Researcher: The target is 1-acyl-sn-glycerol-3-phosphate acyltransferase from an Actinomycetota bacterium: MADKPKPGIGRVALQSGAVVVPVAIYGSQKVRNWKKLQAPKVRVSFGEPLRYEIVADPTREQQQAVADEIFAEIKALYAELEASAKS

The starting minibinder is: SRKRLKVEIPPGENDEDIRRKLKRILKAVIKISGSSSIRLIPADPPDNPAEKKVAKLLAEVFQEVKKERIKKVKNKKDASKPRFKVVNVDEVSS

Structure prediction before any mutation:
């Protein structure tokens, strides 16, 4: 099921010409200490801004390519946060 | 070396303090972006309640920052103002 992201994010980016900032939000994975139960710490990280030239009527392939790029950045951000939480 | 803009929210922090931290970093993100038109695109929404709360507060604060920015551009009518939206996976999966 983890094929490709849906192209809609790519269409919005291309039609608007807006700067896209990927965002990852990561909280603690587990808390098994019943005697010291605490809400998890949450980390938020912002990726590098992504800029695209305006395309008013992008093809599905253009939309998918941009969506793939944005999704790859989001996955990278999340992985960085997850790795820092394990160390 | 490049540093990412990050914020850590301690356990149990109240909503107003969380919003204040988010607003501060969002203003920095907008400044670094160098654009009047910005879209924030978060990761897939998690089932974790703490992450959901922060995602909700982030979306609310982003709307506030948009409104403040609109007020500051009040004397120009060339504002084909960008539409700020926090797009999450749920809103795109229609």
């Amino acid at each position: 099921m983890a094929d490709k992201p849906k192209p809609g994010i790519g269409r919005v980016a291309l039609q608007s010409g807006a700067v896209v900032v990927p965002v990852a939000i990561y909280g603690s994975q587990k808390v098994r200490n019943w005697k010291k139960l605490q809400a998890p710490k949450v980390r938020v990280s912002f990726g590098e801004p992504l800029r695209y030239e305006i395309v008013a009527d992008p093809t599905r392939e253009q939309q998918q390519a941009v969506a793939d790029e944005i999704f790859a950045e989001i996955k990278a951000l999340y992985a960085e946060l997850e790795a820092s939480a394990k160390s | 070396s490049r540093k990412r803009l990050k914020v850590e929210i301690p356990p149990g922090e109240n909503d107003e303090d969380i919003r204040r931290k988010l607003k501060r970093i969002l203003k920095a993100v907008i400044k670094i972006s160098g654009s009047s038109s910005i879209r924030l695109i978060p990761a897939d929404p998690p089932d974790n309640p703490a992450e959901k709360k922060v995602a909700k507060l982030l979306a609310e604060v982003f709307q506030e920052v948009k409104k403040e920015r609109i007020k500051k551009v009040k004397n120009k009518k060339d504002a084909s103002k960008p539409r700020f939206k926090v797009v999450n996976v749920d809103e795109v999966s229609s």

Modeller: All structures and binding effects here are computed predictions, not experimental findings.

Researcher: Consider the binder substitutions K3N and A43Y. Do they raise, lower, or preserve binding?

Modeller: They raise predicted binding, and this candidate becomes the reference. Binder A43 makes only a backbone hydrogen bond with target V23. Tyrosine keeps that strand pairing and lays its ring against target M1, I74 and Y78. Loop position 3 has no lasting contact either way, so the added hydrophobic packing is the likelier cause, though it isn't tested alone.

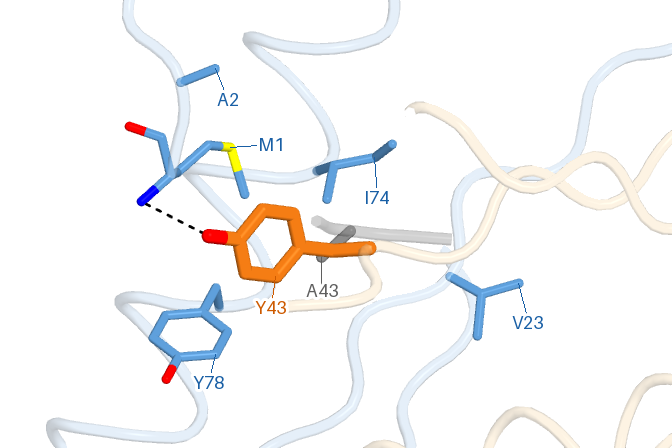
A43Y beside target M1, V23, I74 and Y78, with the old side chain gray, the new one orange and target residues blue. In every panel, a dashed line is a polar contact in that particular model; the text follows the consensus of the predictions, so the two can differ.

Researcher: Any binding penalty from E8Y with Y43R?

Modeller: Yes, a predicted penalty. On the binder's first strand, E8 forms salt bridges with target K41 and R43, whereas tyrosine merely rests against R43. The binder's new arginine still reaches target I74 and Y78 but loses M1. Either change could contribute.

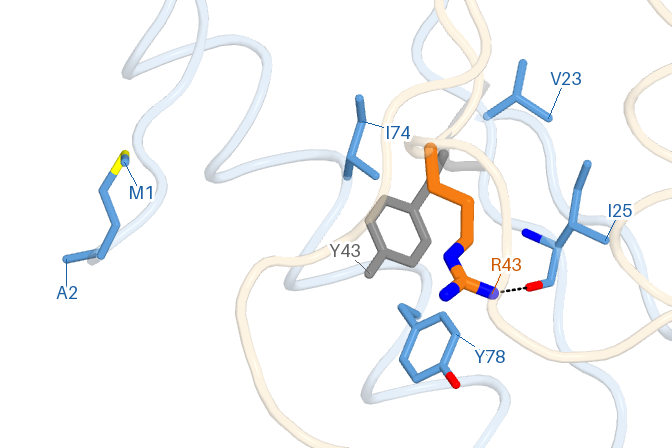
Y43R near target M1, V23, I74 and Y78.

Researcher: Relative to the reference, would I41V, Y43G and N48S be expected to raise or lower binding?

Modeller: Neither, most likely, so the reference stays. Valine keeps the strand pairing and the contacts with target I9, V20 and I70, losing I74. Glycine gives up the ring's packing, and binder N48 has little contact to lose. New contacts with target P49, R51 and Y52 may compensate, but the tyrosine appears dispensable here.

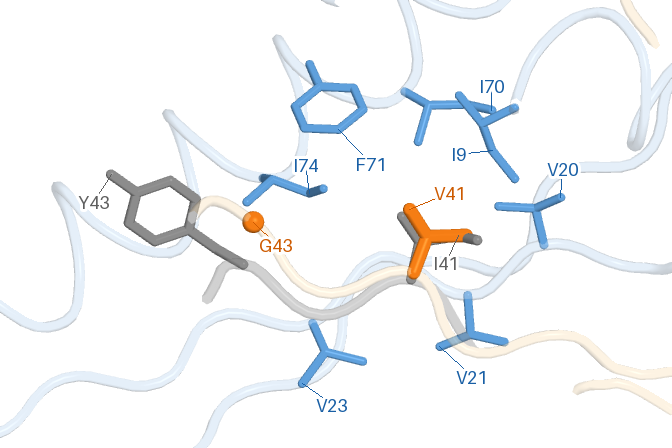
I41V and Y43G near target I9, V20, V23, I70 and I74.

Researcher: Do E8H, L40H and E51G weaken binding?

Modeller: Yes, predicted binding falls sharply. Binder position 8 loses both salt bridges. The more polar histidine at 40 keeps target V23 but leaves V21 and F46. Glycine in the second helix gives up glutamate's packing along target I25, Y26 and G27, and its hydrogen bond to the G27 backbone. These losses can't be separated.

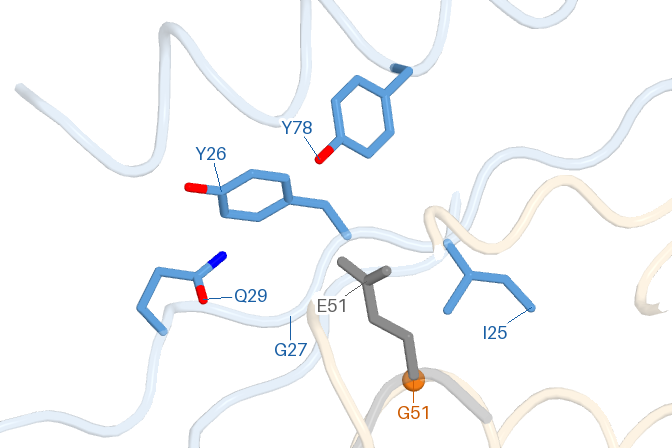
E51G near target I25, Y26 and G27.

Researcher: Consider I9W with N48W. Is binding raised, lowered, or preserved?

Modeller: Greatly lowered, in the prediction. Binder W9 keeps the backbone bond to target V42 and adds contact with V44, while W48 in the loop reaches target Q29. Binder P11 and V92 lose some packing. The bulky rings may be hard to accommodate, but the contacts don't explain so large a drop.

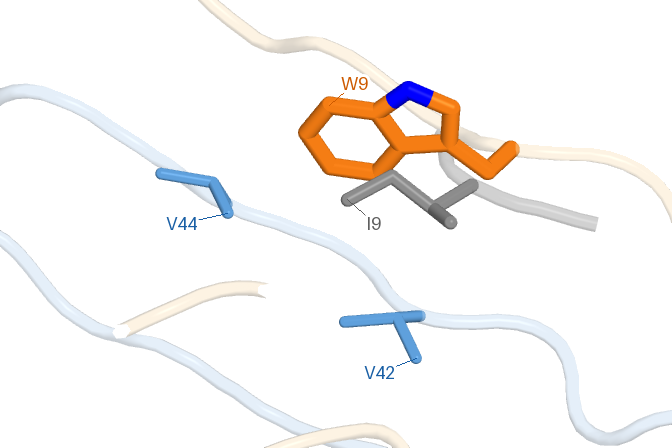
I9W beside target V42 and V44.

Researcher: Any binding penalty from Y43F and V87Y?

Modeller: None predicted, and no bonus either. Phenylalanine, lacking the hydroxyl, only skims target V23, I25 and I74, and position 87 on the third strand stays at the margin. Again, losing the packing of binder Y43 seems tolerable.

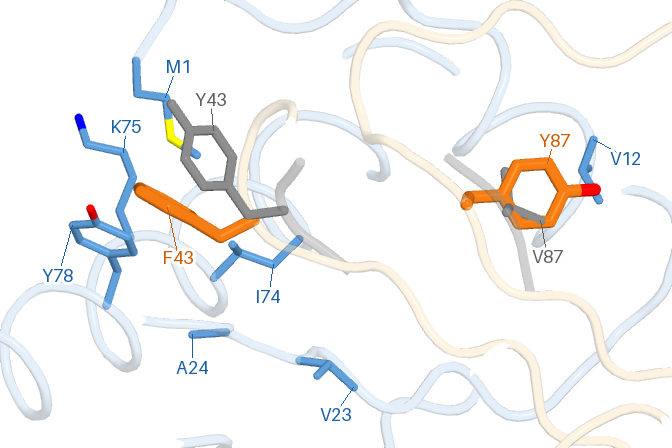
Y43F and V87Y near target V12, V23, I74 and Y78.

Researcher: Against the reference, would K6E, R39L and L58I be expected to raise or lower binding?

Modeller: Raise it, most likely, and all three carry forward into the new reference. On the second strand, R39 lies against target V12 and A18; leucine meets V12, A13 and V20 with the same backbone bonds. In the second helix, I58 settles onto target I25 and V44, where leucine made only glancing contact. Binder position 6 stays against target S45. A better match to these nonpolar surfaces plausibly outweighs losses that include a salt bridge to target R43, though no single substitution can be credited.

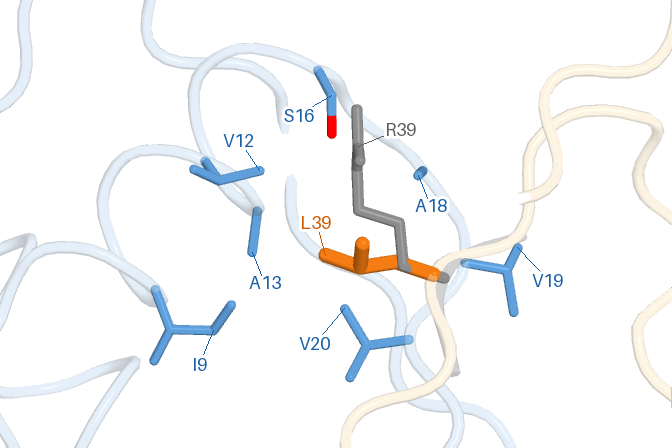
R39L near target V12, A13, A18 and V20.

Researcher: Do I25A and P42S weaken binding?

Modeller: Yes, they are predicted to. Binder I25, in the first helix, presses against target F46, which alanine scarcely reaches. Serine retains proline's contact with target V23, so reduced cover for F46 is a reasonable explanation, though losing proline's rigidity could also matter.

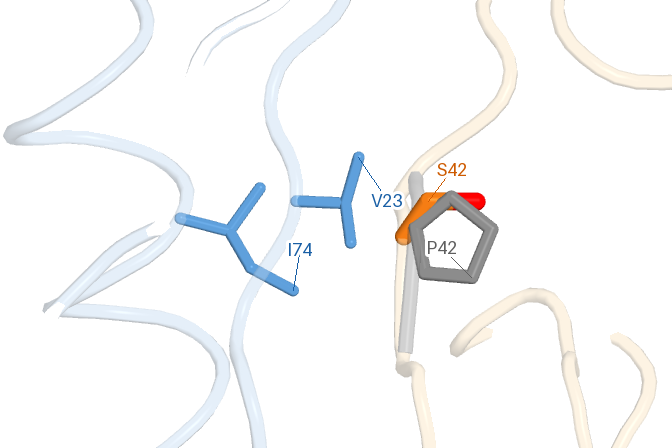
P42S near target V23 and I74.

Researcher: Consider E6H, P11L and N48S. Do they raise, lower, or preserve binding?

Modeller: They preserve modelled binding, and the reference stays. Histidine trades target S45 for R43. Leucine has the backbone NH that proline lacks and gains a backbone bond with target P40, while binder position 48 stays peripheral. Lost packing from binder I9, A50 and I58 may offset the gain.

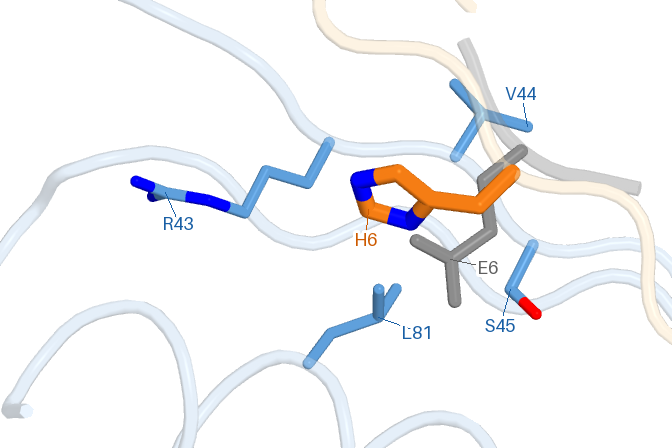
E6H near target R43 and S45.

Researcher: Any binding penalty from L5V with L40S?

Modeller: Yes, a large predicted one. Valine keeps the backbone bond to target F46 and adds packing there. Binder L40, however, covers target V21, V23 and F46, and the small, polar serine loses that packing, meeting target I9 as the binder shifts position. This suggests that leucine helps seat the second strand.

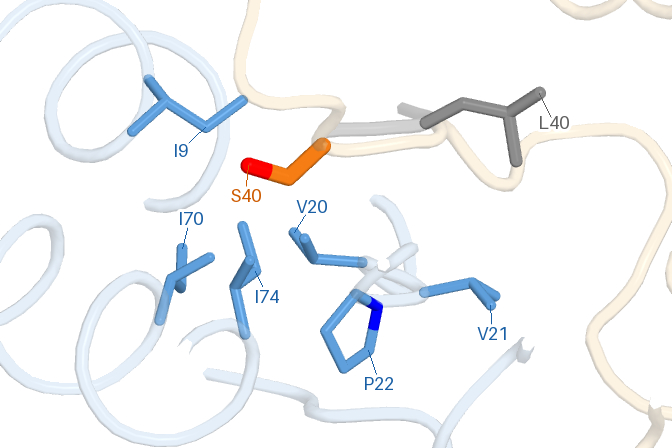
L40S near target I9, V20 and V21, with the old binder laid onto the new pose.

Researcher: Would L26A, E51L and D90N be expected to raise or lower binding relative to the reference?

Modeller: Lower it, most likely by a lot. Alanine removes the first helix's contact from position 26 to target F46. Leucine at 51 still lies along target I25 to G27, but its side chain cannot hydrogen bond to the G27 backbone. Binder N90 also lets go of target K6. Both hydrophobic and polar losses may count.

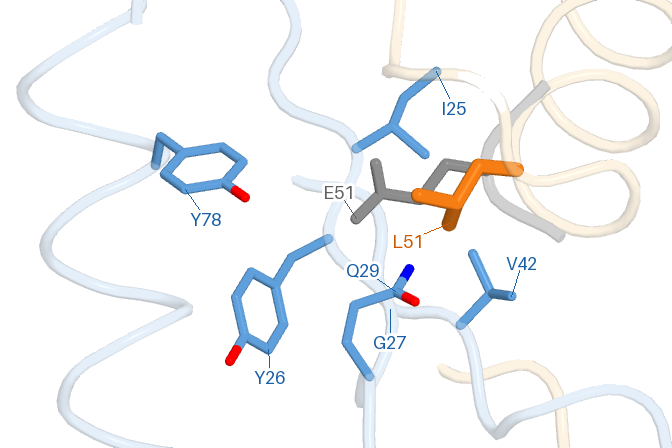
E51L near target I25, Y26, G27 and V42.

Researcher: Do R4Q, S37P and P42R weaken binding?

Modeller: Yes, computed binding drops. The salt bridge from binder R4 to target E80 becomes a neutral hydrogen bond, with added packing against L77. Binder positions 37 and 42 keep their contacts. The lost charge pair may matter, as may lost hydrogen bonds from the binder's tail to target K6 and R11.

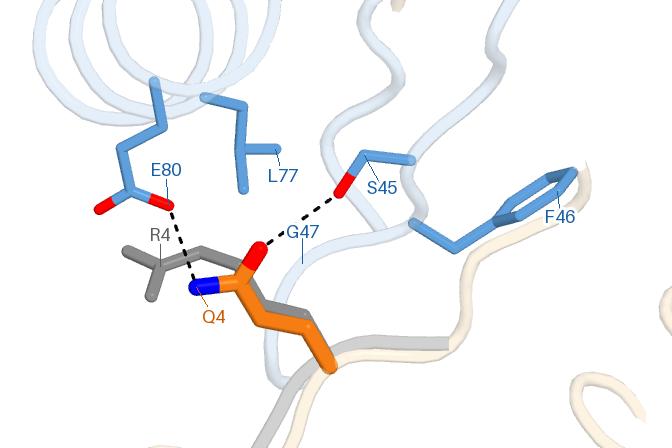
R4Q near target L77 and E80.

Researcher: Consider I32V and E51K. Is binding raised, lowered, or preserved?

Modeller: Preserved, by prediction, so neither is adopted. Valine still meets target P49. Lysine loses the hydrogen bond to target G27 but lies along I25, Y26 and G27 as glutamate does. Neither that bond nor the negative charge looks essential, which shifts suspicion for the earlier drop from E51L toward L26A or D90N.

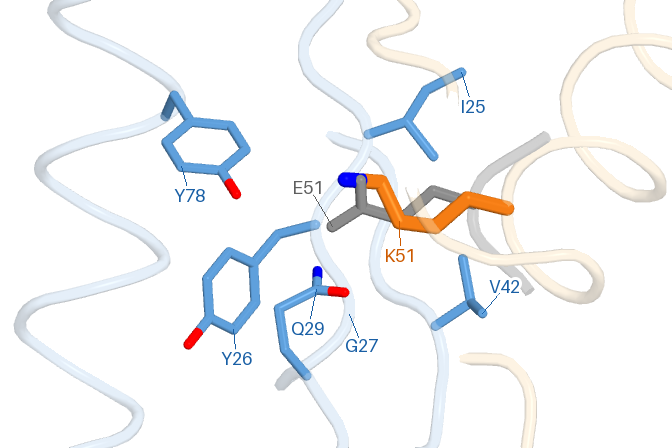
E51K near target I25, Y26 and G27.

Researcher: Any binding penalty from R2L, E8R and L26E?

Modeller: Yes, a heavy one is predicted. Binder position 8 loses its salt bridge to target K41 and puts a positive charge beside target R43. Glutamate at 26 abandons target F46. Repulsion and lost hydrophobic cover probably outweigh the new contact between binder L2 and target E48.

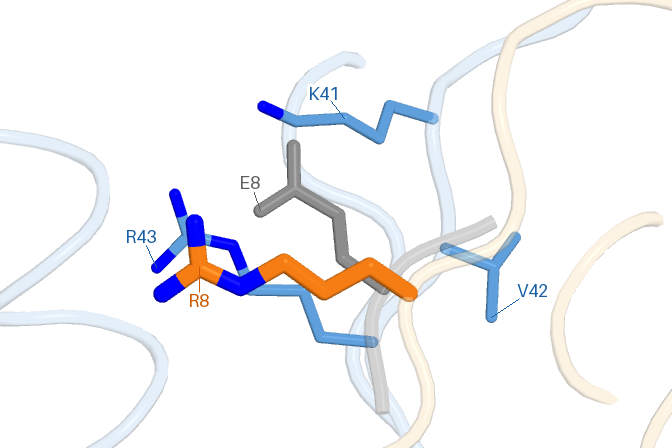
E8R beside target K41 and R43.

Researcher: Relative to the reference, would A50Y and I58F be expected to raise or lower binding?

Modeller: Lower it steeply, most likely. Both enlarge side chains on the second helix. Tyrosine adds target A39 to alanine's contact with P40, and phenylalanine moves from target I25 and V44 to V23 and F46. Meanwhile binder L26 loses target F46 and binder L40 loses target V23, so the ring at 58 may be displacing its neighbours.

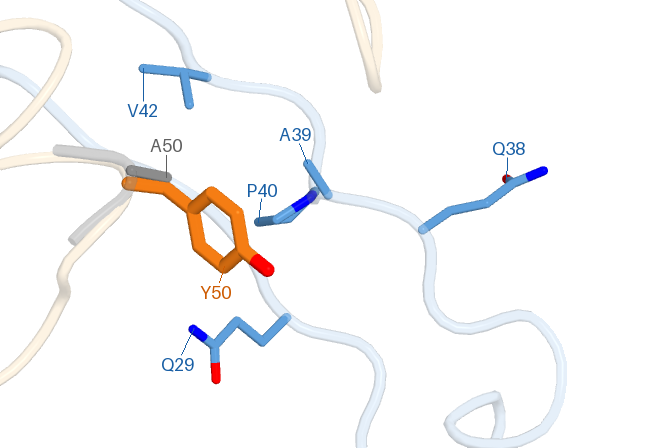
A50Y near target A39 and P40.

Researcher: Do I25Y, L39Y and I41R weaken binding?

Modeller: Yes, severely in the prediction. Binder positions 39 and 41 lose their backbone bonds to target V19, V21 and V23, along with their packing around V20. Binder Y25 only grazes target F46. Bulk and charge seem to disrupt the second strand's pairing, though each substitution's share is unknown.

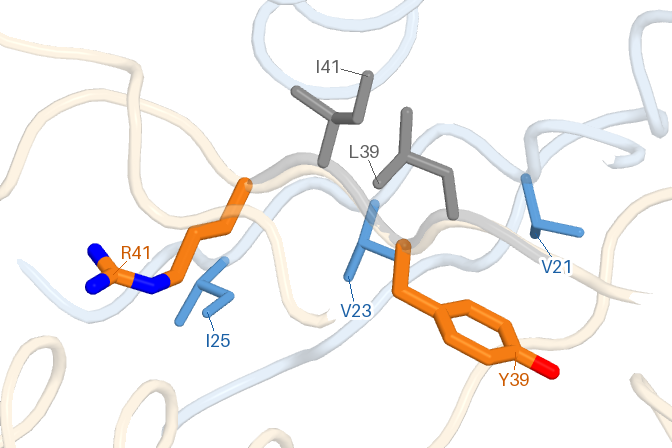
I41R and L39Y near target V21, V23 and I25, with the old binder laid onto the new pose.

Researcher: Consider I41Y with V89L. Do they raise, lower, or preserve binding?

Modeller: They lower predicted binding greatly. Binder I41 fits among target I9, V20 and I70; tyrosine loses that fit and the backbone bonds to V21 and V23. Binder L89 also loses valine's contact with target F71. Since valine is tolerated at 41, that site probably prefers a compact, branched side chain.

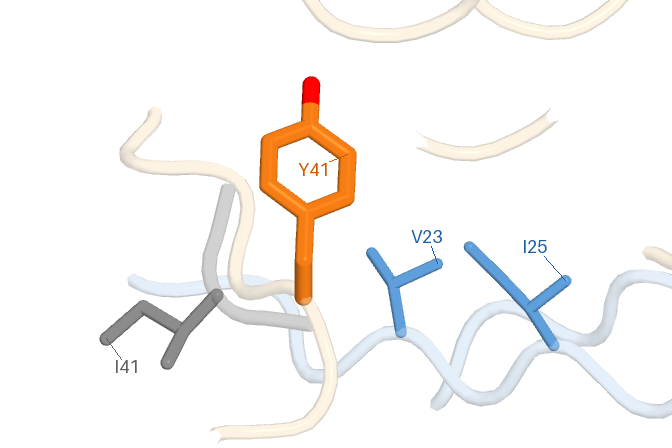
I41Y near target V23 and I25, with the old binder laid onto the new pose.

Researcher: Any binding penalty from S1R, R2V and E8L?

Modeller: Yes, a large computed penalty. The binder's first two residues have little or no target contact before or after. Leucine at 8 still lies against target K41 and R43 but cannot form a salt bridge. Every candidate replacing E8 fares worse, which points to its charge, although it never changes alone.

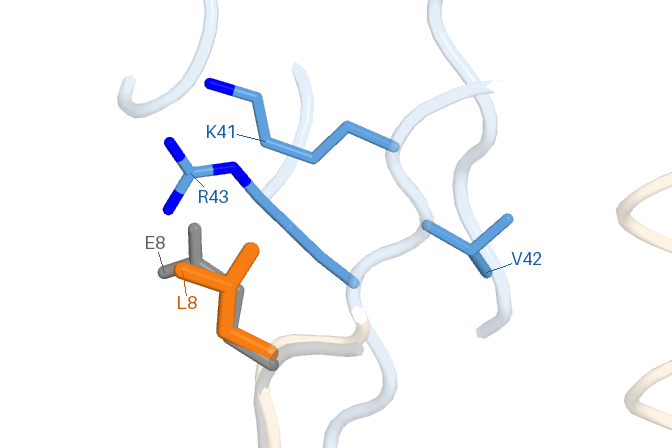
E8L beside target K41 and R43.

Researcher: Would E6N, Y43W and E51D be expected to raise or lower binding against the reference?

Modeller: Neither; it would likely be unchanged. Asparagine adds a hydrogen bond to target S45. Tryptophan extends tyrosine's contact with target F71 to M1, I74 and Y78. The shorter aspartate keeps the bond to target G27 but packs only against I25. Packing lost there and elsewhere may cancel the gains, and the reference stays.

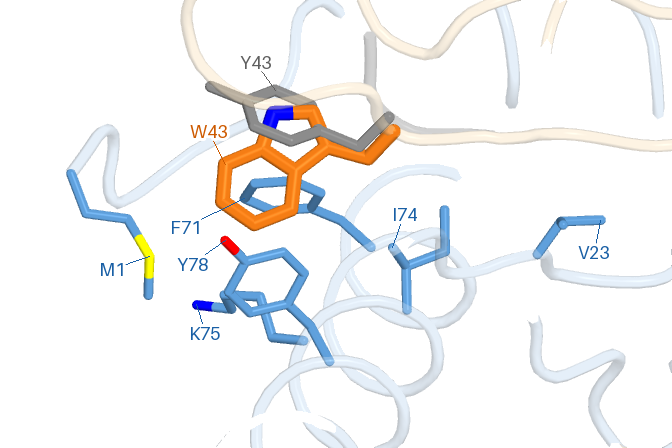
Y43W near target M1, F71, I74 and Y78.

Researcher: Which design comes out best overall?

Modeller: The one carrying K3N, K6E, R39L, A43Y and L58I, with a confidently modelled interface and far better predicted binding than the start: SRNRLEVEIPPGENDEDIRRKLKRILKAVIKISGSSSILLIPYDPPDNPAEKKVAKLIAEVFQEVKKERIKKVKNKKDASKPRFKVVNVDEVSS

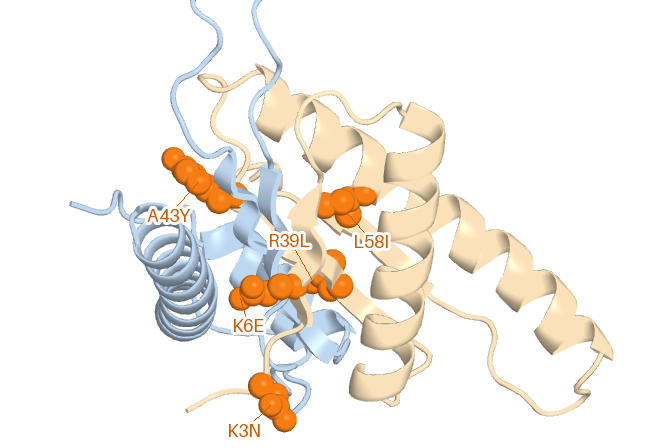
The final complex, with the target pale blue, the binder pale orange and side chains that differ from the start as orange spheres.

Researcher: What does this target want from a binder?

Modeller: The predictions favor two paired strands: binder positions 5, 7 and 9 along target F46, V44 and V42, and binder 37, 39 and 41 along target V19, V21 and V23. They favor leucine at binder 39 and 40, isoleucine or valine at 41, and isoleucine at 58, with binder I25, L26 and V29 covering target F46. Among charges, they favor glutamate at binder 8 facing target K41 and R43, and more tentatively arginine at 4 facing target E80. Binder 43 accepts aromatic rings without strictly needing one, and 51 accepts either charge.

Because the substitutions come in groups, these preferences are inferences. The predictions argue against removing the acid at binder 8, putting small or polar residues at 25, 26 or 40, and adding bulk at 9, 39, 41, 50 or 58.